# Antibody variants against an HxlR-type protein

The target is a bacterial protein containing an HxlR-type helix-turn-helix domain. Its binding site spans hydrophobic and charged helix surfaces, together with neighbouring loop and strand residues.

Target sequence: MLNANCPSREILKRITSRWGVLVLIALSNETLRFSALRRKIGGVSEKMLAQTLQNLEEDGFIERIAYPVVPPHVEYKLTPLGKEAQEQVEGLALWLEENLHRIMEKRQQRAAS

Starting antibody Fv: VH: QVQLQESGPGLVKPSETLSLTCTVSGFMSILVTWHWVRQAPGKGLEWLGVIYYGGATDYNTPFTSRLTISVDTSKNQFSLKLSSVTAADTAVYYCARELFGTIDHWGQGTLVTVSS VL: EIVLTQSPDFQSVTPKEKVTITCRASQSIDDGLHWYQQKPDQSPKLLIKHVTKLVSGIPSRFSGSGSGTDFTLTINSLEAEDAATYYCQQSLRLPRTFGQGTKLEIK

Structure prediction before any mutation:
Amino acid sequence: MLNANCPSREILKRITSRWGVLVLIALSNETLRFSALRRKIGGVSEKMLAQTLQNLEEDGFIERIAYPVVPPHVEYKLTPLGKEAQEQVEGLALWLEENLHRIMEKRQQRAAS
Amino acid sequence: QVQLQESGPGLVKPSETLSLTCTVSGFMSILVTWHWVRQAPGKGLEWLGVIYYGGATDYNTPFTSRLTISVDTSKNQFSLKLSSVTAADTAVYYCARELFGTIDHWGQGTLVTVSS
Amino acid sequence: EIVLTQSPDFQSVTPKEKVTITCRASQSIDDGLHWYQQKPDQSPKLLIKHVTKLVSGIPSRFSGSGSGTDFTLTINSLEAEDAATYYCQQSLRLPRTFGQGTKLEIK
Repeated sequence: MLNANCPSREILKRITSRWGVLVLIALSNETLRFSALRRKIGGVSEKMLAQTLQNLEEDGFIERIAYPVVPPHVEYKLTPLGKEAQEQVEGLALWLEENLHRIMEKRQQRAAS
Repeated sequence: QVQLQESGPGLVKPSETLSLTCTVSGFMSILVTWHWVRQAPGKGLEWLGVIYYGGATDYNTPFTSRLTISVDTSKNQFSLKLSSVTAADTAVYYCARELFGTIDHWGQGTLVTVSS
Repeated sequence: EIVLTQSPDFQSVTPKEKVTITCRASQSIDDGLHWYQQKPDQSPKLLIKHVTKLVSGIPSRFSGSGSGTDFTLTINSLEAEDAATYYCQQSLRLPRTFGQGTKLEIK
């Protein structure tokens, strides 16, 4: 992370990006095709979702499953490594949910002063 | 400490529209999805559909022509409308919250009877 | 659509006995299998998530096991309060589906 050329810096950027986080959360214990994933996340363009999925697949966090059927059927799921990464993101999200009232209280105190 | 509570008429006439509202106490997080599940008397649980934070929906196949789920985040509410009801739609209706793949909170349930 | 088949449909059991309930999926659902308890006139209650993870506040006599298509809920020393209907549920795919239920009664 301290070295600008460190691969972990680029991977961290992809995991912590808005769409990277939301893809990891949306695929939590669920297998979804592109359109269903886009519906679940909301507000993401096809181009941005496709790029996010490509990046996460390249990094080994998701798996693209192509079924040999007509018409073609493609789905996405977390790999075992992706599940591990998602659990770290889940921990942060759960902490935020549990502590949101404390954060909002602090914001109200500053707005009142 | 999310709590969910169903409300709506307990009796609906055949061919009319069943309409229910789920009121969510607390913050409606973008991390969660909101579900309707029903249970006919003496029967098992049947998943009806889901609504996402952004308002998109997915419905169980038998209900796609009759079911509408909607959300009003300003009121912390999401709603179910099931059109053209018959006696087969008599059930206890539950609203529920799903977070990270599991349904972790259920409403108390409300019985809706479809009868002349 | 993923079909979940529970066995048995009904079981009358003696307190202190070990009880097993099985759930079979029509296709692999990885670890996307959850167990619920429902007592008469109550909402379902989550017992075990992701096959084996006991929910906080649930007694340790409850446990889950299995993988792929075959899953088991175990109650190691049945108590009278465990008389209820038990459902398995899968979350791997839409539509979400439930097993038909297993009703436990105390002799």

All structures and binding effects described here are predicted by computation, and none is measured at the bench. Antibody residues are marked heavy or light and numbered sequentially along each chain; unmarked residues belong to the target. Each variant is made from, and compared with, the current lead, initially the starting antibody.

## Charged contacts and the Thr31 loop

What happens on changing heavy aspartate 58 to glutamate and heavy leucine 99 to arginine?

Result: Predicted affinity rises, and this variant becomes the current lead. Heavy Leu99 only grazes Leu94, whereas arginine forms a salt bridge with Glu97. Heavy Glu58 keeps the bridge to Arg39, which gains a backbone hydrogen bond from heavy Thr57. Either change could be responsible.

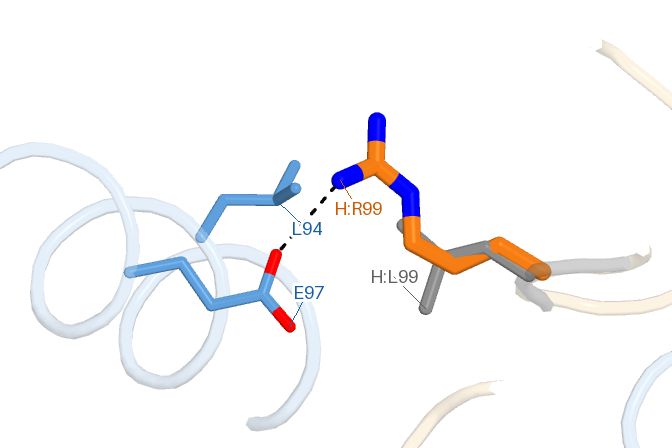
Heavy leucine 99 to arginine near Leu94 and Glu97, with the old side chain gray, the new one orange and target residues blue. Here and below, any dashes link polar atoms that lie close in one sampled model; only those that persist from model to model count as bonds in the text.

What follows from changing light histidine 50 to tyrosine and light leucine 92 to arginine?

Result: Predicted binding is about the same, so neither change is kept. Light Tyr50 touches Asn29 without histidine's hydrogen bond. Light Arg92 adds a hydrogen bond to Thr31 but lies near the positive Lys77, and light Asp31 loses its bridge to Lys83. Gains and losses may cancel.

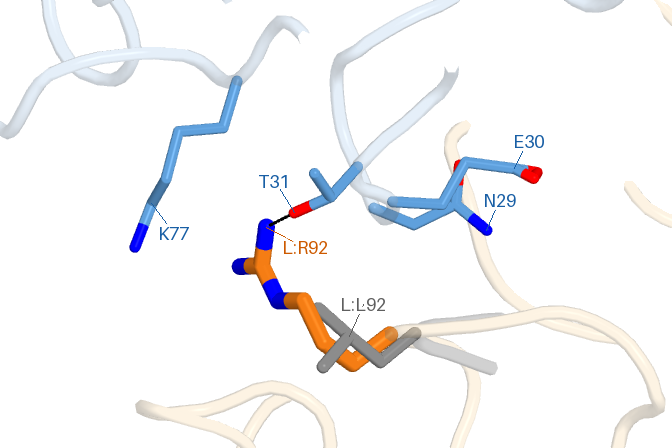
Light leucine 92 to arginine, with Glu30, Thr31 and Lys77.

How does a variant fare with heavy threonine 33 to leucine, heavy tyrosine 52 to proline, light aspartate 31 to threonine and light leucine 94 to glycine?

Result: It is expected to be a far weaker binder. Its placement is too uncertain to assign new contacts. Removing the heavy Tyr52 ring from Arg39 and Lys40, and the light Asp31 charge from Lys83, are plausible causes.

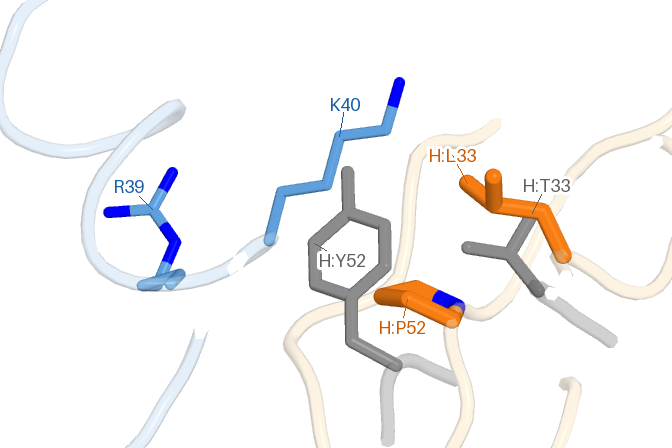
Heavy tyrosine 52 to proline and heavy threonine 33 to leucine, beside Arg39 and Lys40.

## The helical face and its surroundings

What is the effect of heavy arginine 99 to tyrosine, light lysine 53 to threonine, light arginine 93 to tyrosine and light leucine 94 to arginine?

Result: The predicted effect is strongly negative. Salt bridges to Glu97, Glu87 and Glu75 disappear, although heavy Tyr99 still hydrogen-bonds to Glu97. Light Arg94 pairs with Glu30 but sits near Lys40, which probably limits any compensation.

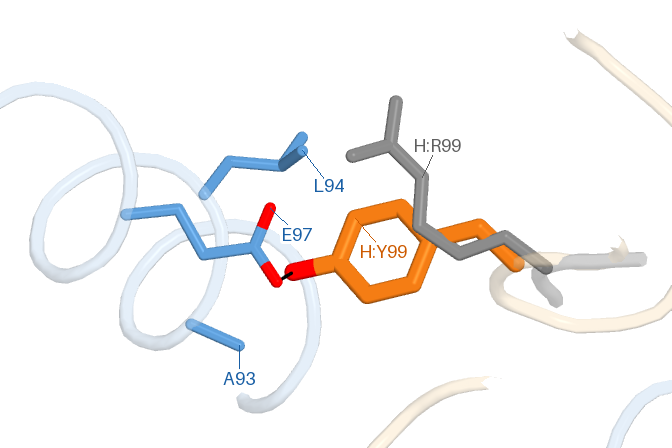
Heavy arginine 99 to tyrosine, with Ala93, Leu94 and Glu97.

What about heavy leucine 31 to phenylalanine with light leucine 92 to asparagine?

Result: The pair is predicted to strengthen binding and is carried into the current lead. Heavy Phe31 reaches Leu22 as well as Ile25 and Ala93, suggesting that the larger ring fills this hydrophobic patch better. Light Asn92 adds a hydrogen bond to Thr31, so the credit cannot be assigned to one change.

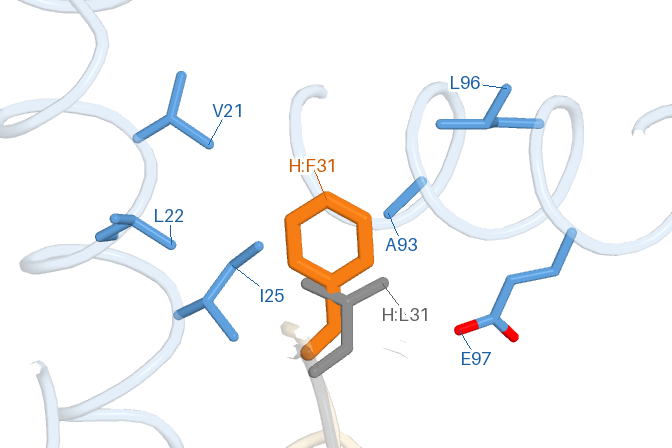
Heavy leucine 31 to phenylalanine among Leu22, Ile25, Ala93 and Glu97.

What comes of heavy threonine 33 to aspartate, heavy glutamate 58 to aspartate, light asparagine 92 to leucine and light arginine 93 to tyrosine?

Result: Predicted affinity falls sharply. Heavy Asp33 gains a salt bridge to Lys40 and heavy Asp58 keeps one to Arg39, but heavy Tyr52 loses contact with Arg39. Neutral light Tyr93 also gives up the Glu75 bridge, a possible contributor to the decline.

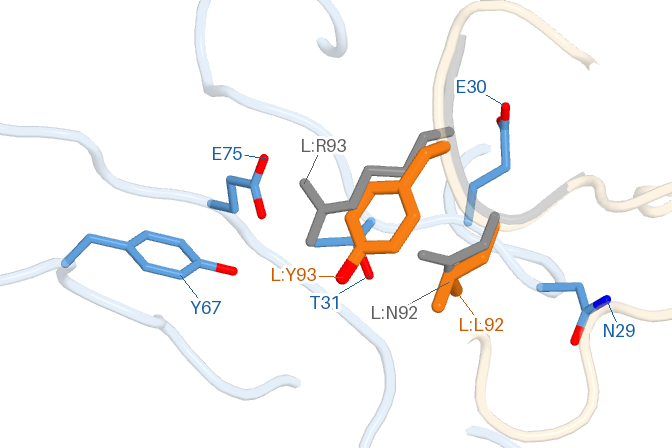
Light asparagine 92 to leucine and light arginine 93 to tyrosine, with Thr31, Tyr67 and Glu75.

## Around Asn29

How does binding respond to heavy phenylalanine 31 to valine, heavy tyrosine 52 to tryptophan, light glycine 32 to threonine and light serine 91 to tyrosine?

Result: These changes are predicted to impair binding. The smaller heavy Val31 retains Ile25 but loses Leu22 and Ala93. Heavy Trp52 additionally reaches Ala36, and both new light side chains rest against Asn29, apparently without making up the difference.

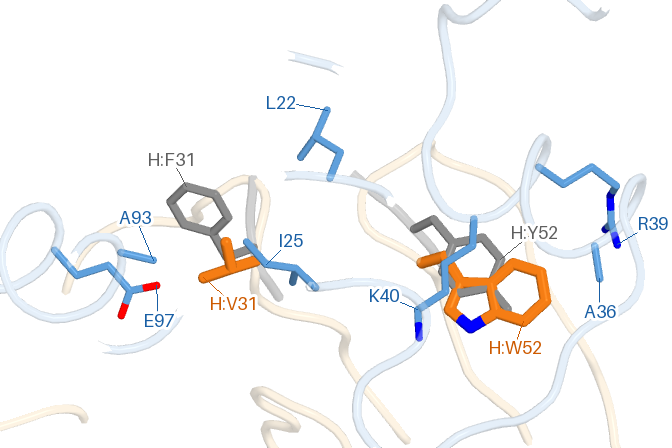
Heavy phenylalanine 31 to valine and heavy tyrosine 52 to tryptophan, with Leu22, Ile25, Ala36, Arg39 and Lys40.

What do light glycine 32 to serine and light valine 51 to alanine do?

Result: Predicted affinity holds roughly level, and the current lead stays. Light Ser32 hydrogen-bonds to the backbone of Asn29, a residue that glycine hardly reaches, while light position 51 has no consistent contact either way. The new bond may merely replace one to water.

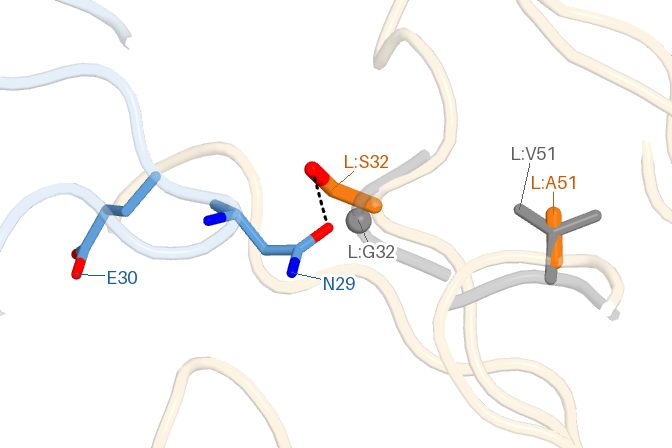
Light glycine 32 to serine and light valine 51 to alanine, with Asn29 and Glu30.

What happens with heavy valine 32 to alanine, heavy arginine 99 to histidine, light glycine 32 to serine and light asparagine 92 to leucine?

Result: This variant is expected to be a stronger binder and becomes the current lead. Light Ser32 again bonds to Asn29, and light Leu92 trades a hydrogen bond for close contact with Glu30 and Thr31, keeping its backbone bond. Light Arg93 gains a hydrogen bond to Tyr67. Heavy His99 holds Glu97 by a hydrogen bond instead of a salt bridge, and heavy Ala32 loses valine's marginal contact there. The contacts single out no cause.

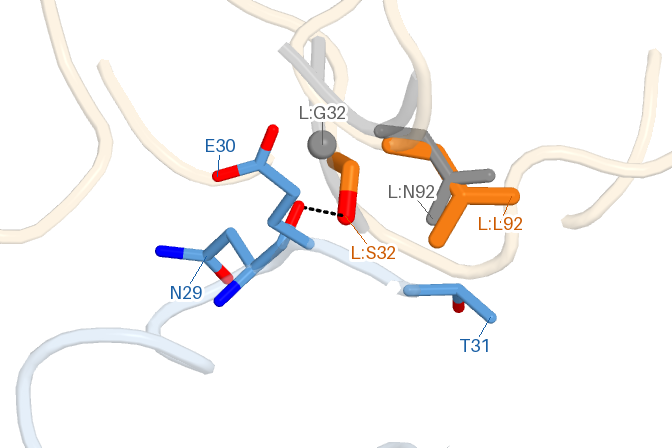
Light asparagine 92 to leucine and light glycine 32 to serine, beside Asn29, Glu30 and Thr31.

## Arg39, Lys40 and Lys83

What follows from heavy tyrosine 52 to aspartate, heavy glycine 101 to glutamine, light aspartate 31 to glutamate and light leucine 92 to phenylalanine?

Result: The set is predicted to weaken binding greatly, and no reliable complex emerges. Aspartate could complement Arg39 and Lys40 in charge but lacks tyrosine's broad surface. Glutamine might also crowd Ser28, which heavy Gly101 just brushes.

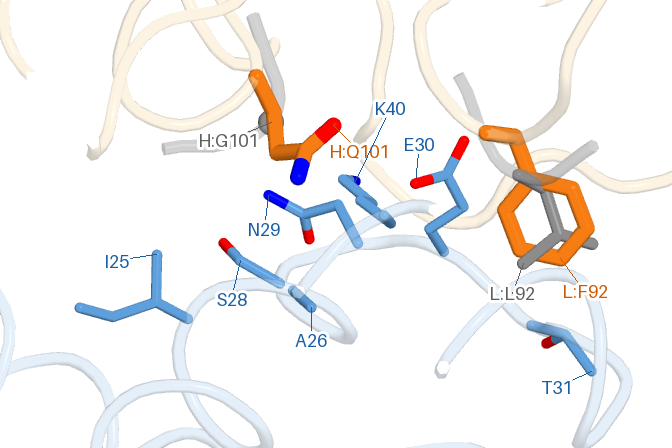
Heavy glycine 101 to glutamine and light leucine 92 to phenylalanine, with Ser28, Glu30 and Thr31.

How about heavy tyrosine 52 to phenylalanine with light aspartate 31 to leucine?

Result: The predicted effect is negative. Heavy Phe52 still lies against Arg39 and Lys40, whereas light Leu31 loses the Lys83 salt bridge. That loss seems the likelier cause, though the missing tyrosine hydroxyl could matter too.

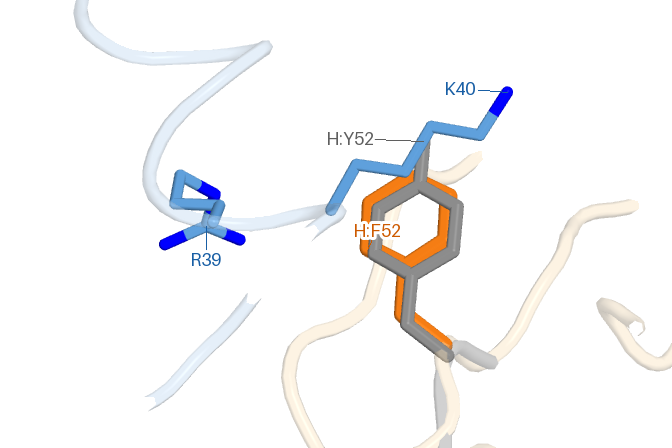
Heavy tyrosine 52 to phenylalanine, beside Arg39 and Lys40.

## The heavy-chain loops across the site

What is the effect of heavy serine 29 to isoleucine and heavy histidine 99 to leucine?

Result: Predicted affinity falls steeply. Both original side chains hydrogen-bond to Glu97, which neither hydrocarbon replacement can do. Heavy Phe31 also loses Leu22 and Ile25, and heavy Phe27 leaves Leu100, suggesting that the polar contacts help position these rings.

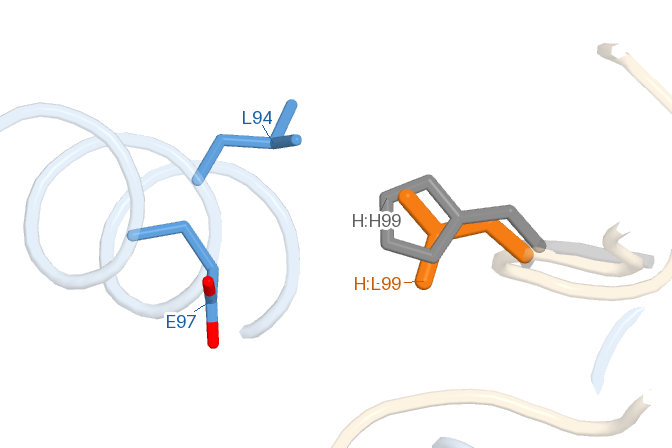
Heavy histidine 99 to leucine, with Leu94 and Glu97.

What comes of heavy phenylalanine 31 to asparagine, heavy phenylalanine 100 to leucine, light serine 32 to aspartate and light arginine 93 to glycine?

Result: A much weaker binder is expected, with no dependable binding arrangement. The changes remove two rings covering the patch around Ile25 and Ala93, plus the side chains bonding to Asn29, Tyr67 and Glu75. Any of these losses could contribute.

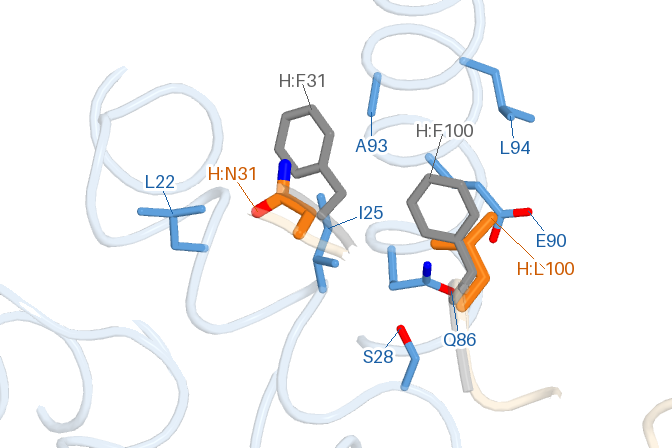
Heavy phenylalanine 31 to asparagine and heavy phenylalanine 100 to leucine, overlaid on the current lead's pose near Leu22, Ile25, Ala93 and Leu94.

What do heavy phenylalanine 27 to methionine and light leucine 92 to tyrosine do?

Result: The predicted effect is about neutral, and neither is adopted. Heavy Met27 preserves the hydrophobic contact with Leu100. Light Tyr92 loses contact with Glu30 but keeps the backbone bond to Thr31, which needs no particular side chain.

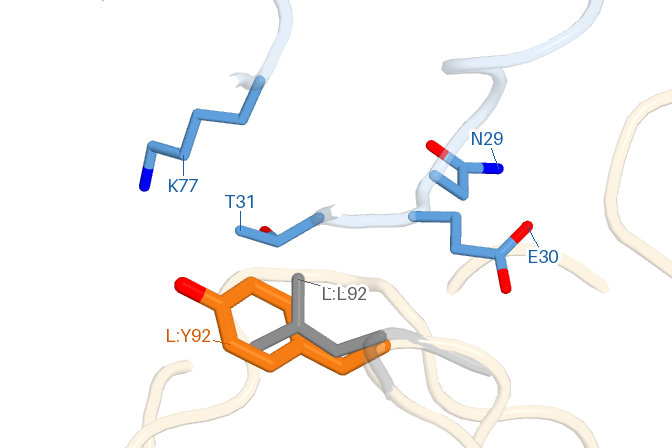
Light leucine 92 to tyrosine, with Glu30, Thr31 and Lys77.

How does a variant fare with heavy tyrosine 52 to arginine and heavy glycine 101 to serine?

Result: The pair is predicted to impair binding severely, leaving the antibody's position uncertain. Arginine may be repelled by Arg39 and Lys40, and serine may disturb a loop shape that glycine allows.

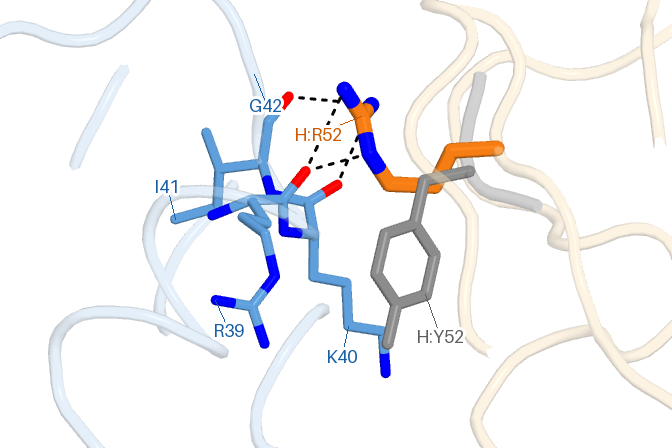
Heavy tyrosine 52 to arginine, with Arg39, Lys40, Ile41 and Gly42.

What happens on changing heavy phenylalanine 27 to isoleucine and heavy serine 29 to threonine?

Result: Predicted affinity falls a long way. Heavy Ile27 loses Leu100, and heavy Thr29 makes no bond to Glu97 despite its hydroxyl. Heavy Phe31 shifts from Leu22, Ile25 and Ala93 toward Leu100. Both replacements branch close to the backbone, which may reshape the loop.

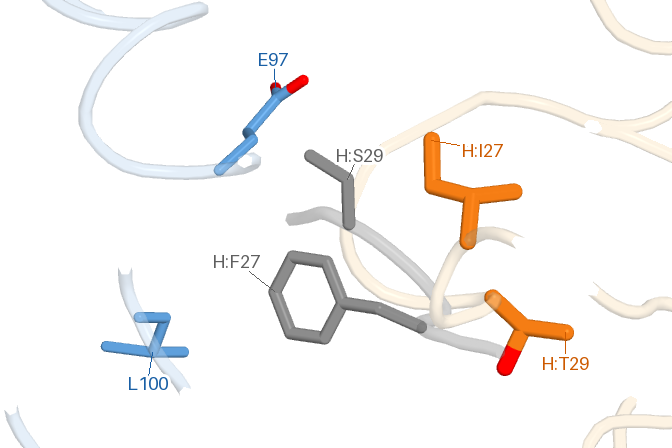
Heavy phenylalanine 27 to isoleucine and heavy serine 29 to threonine, with Glu97 and Leu100.

## The whole interface

The best design overall is expected to be a far stronger binder than the start. It differs by heavy Phe31, Ala32, Glu58 and His99, and by light Ser32.

Final antibody Fv: VH: QVQLQESGPGLVKPSETLSLTCTVSGFMSIFATWHWVRQAPGKGLEWLGVIYYGGATEYNTPFTSRLTISVDTSKNQFSLKLSSVTAADTAVYYCAREHFGTIDHWGQGTLVTVSS VL: EIVLTQSPDFQSVTPKEKVTITCRASQSIDDSLHWYQQKPDQSPKLLIKHVTKLVSGIPSRFSGSGSGTDFTLTINSLEAEDAATYYCQQSLRLPRTFGQGTKLEIK

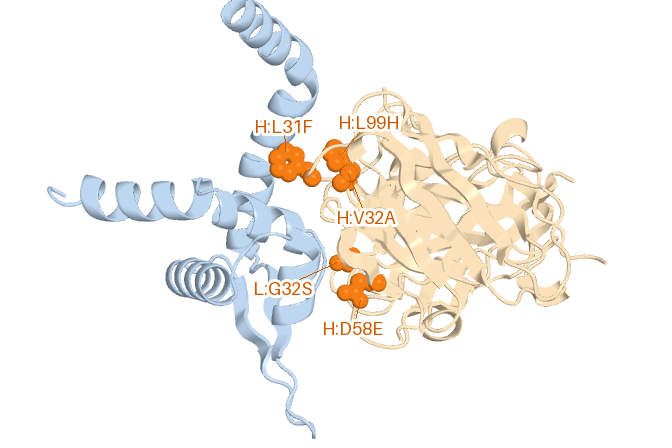
The final complex, with the target pale blue, the antibody pale orange and side chains that differ from the start as orange spheres.

The predictions favor aromatic rings at heavy 31 and 100 over the Ile25 and Ala93 patch, phenylalanine or methionine at heavy 27 against Leu100, and hydrogen-bond donors for Glu97, namely heavy Ser29 and heavy His99. Heavy Tyr52 and heavy Glu58 suit the basic surface around Arg39.

On the light chain, they favor complementary charges: light Asp30 for Lys77, light Asp31 for Lys83, light Lys53 for Glu87, light Arg93 for Glu75 and light Arg96 for Glu30. Light Ser32 and light His50 supply polar partners for Asn29, while light 92 bonds through its backbone and tolerates several side chains.

The predictions argue against shrinking the heavy-chain rings to small residues, branching near the backbone at heavy 27 and 29, stripping Glu97 of its partners, or removing light-chain salt bridges. Nonaromatic residues at heavy 52 and replacements for heavy Gly101 also look risky, though all these cautions rest on changes made in combination.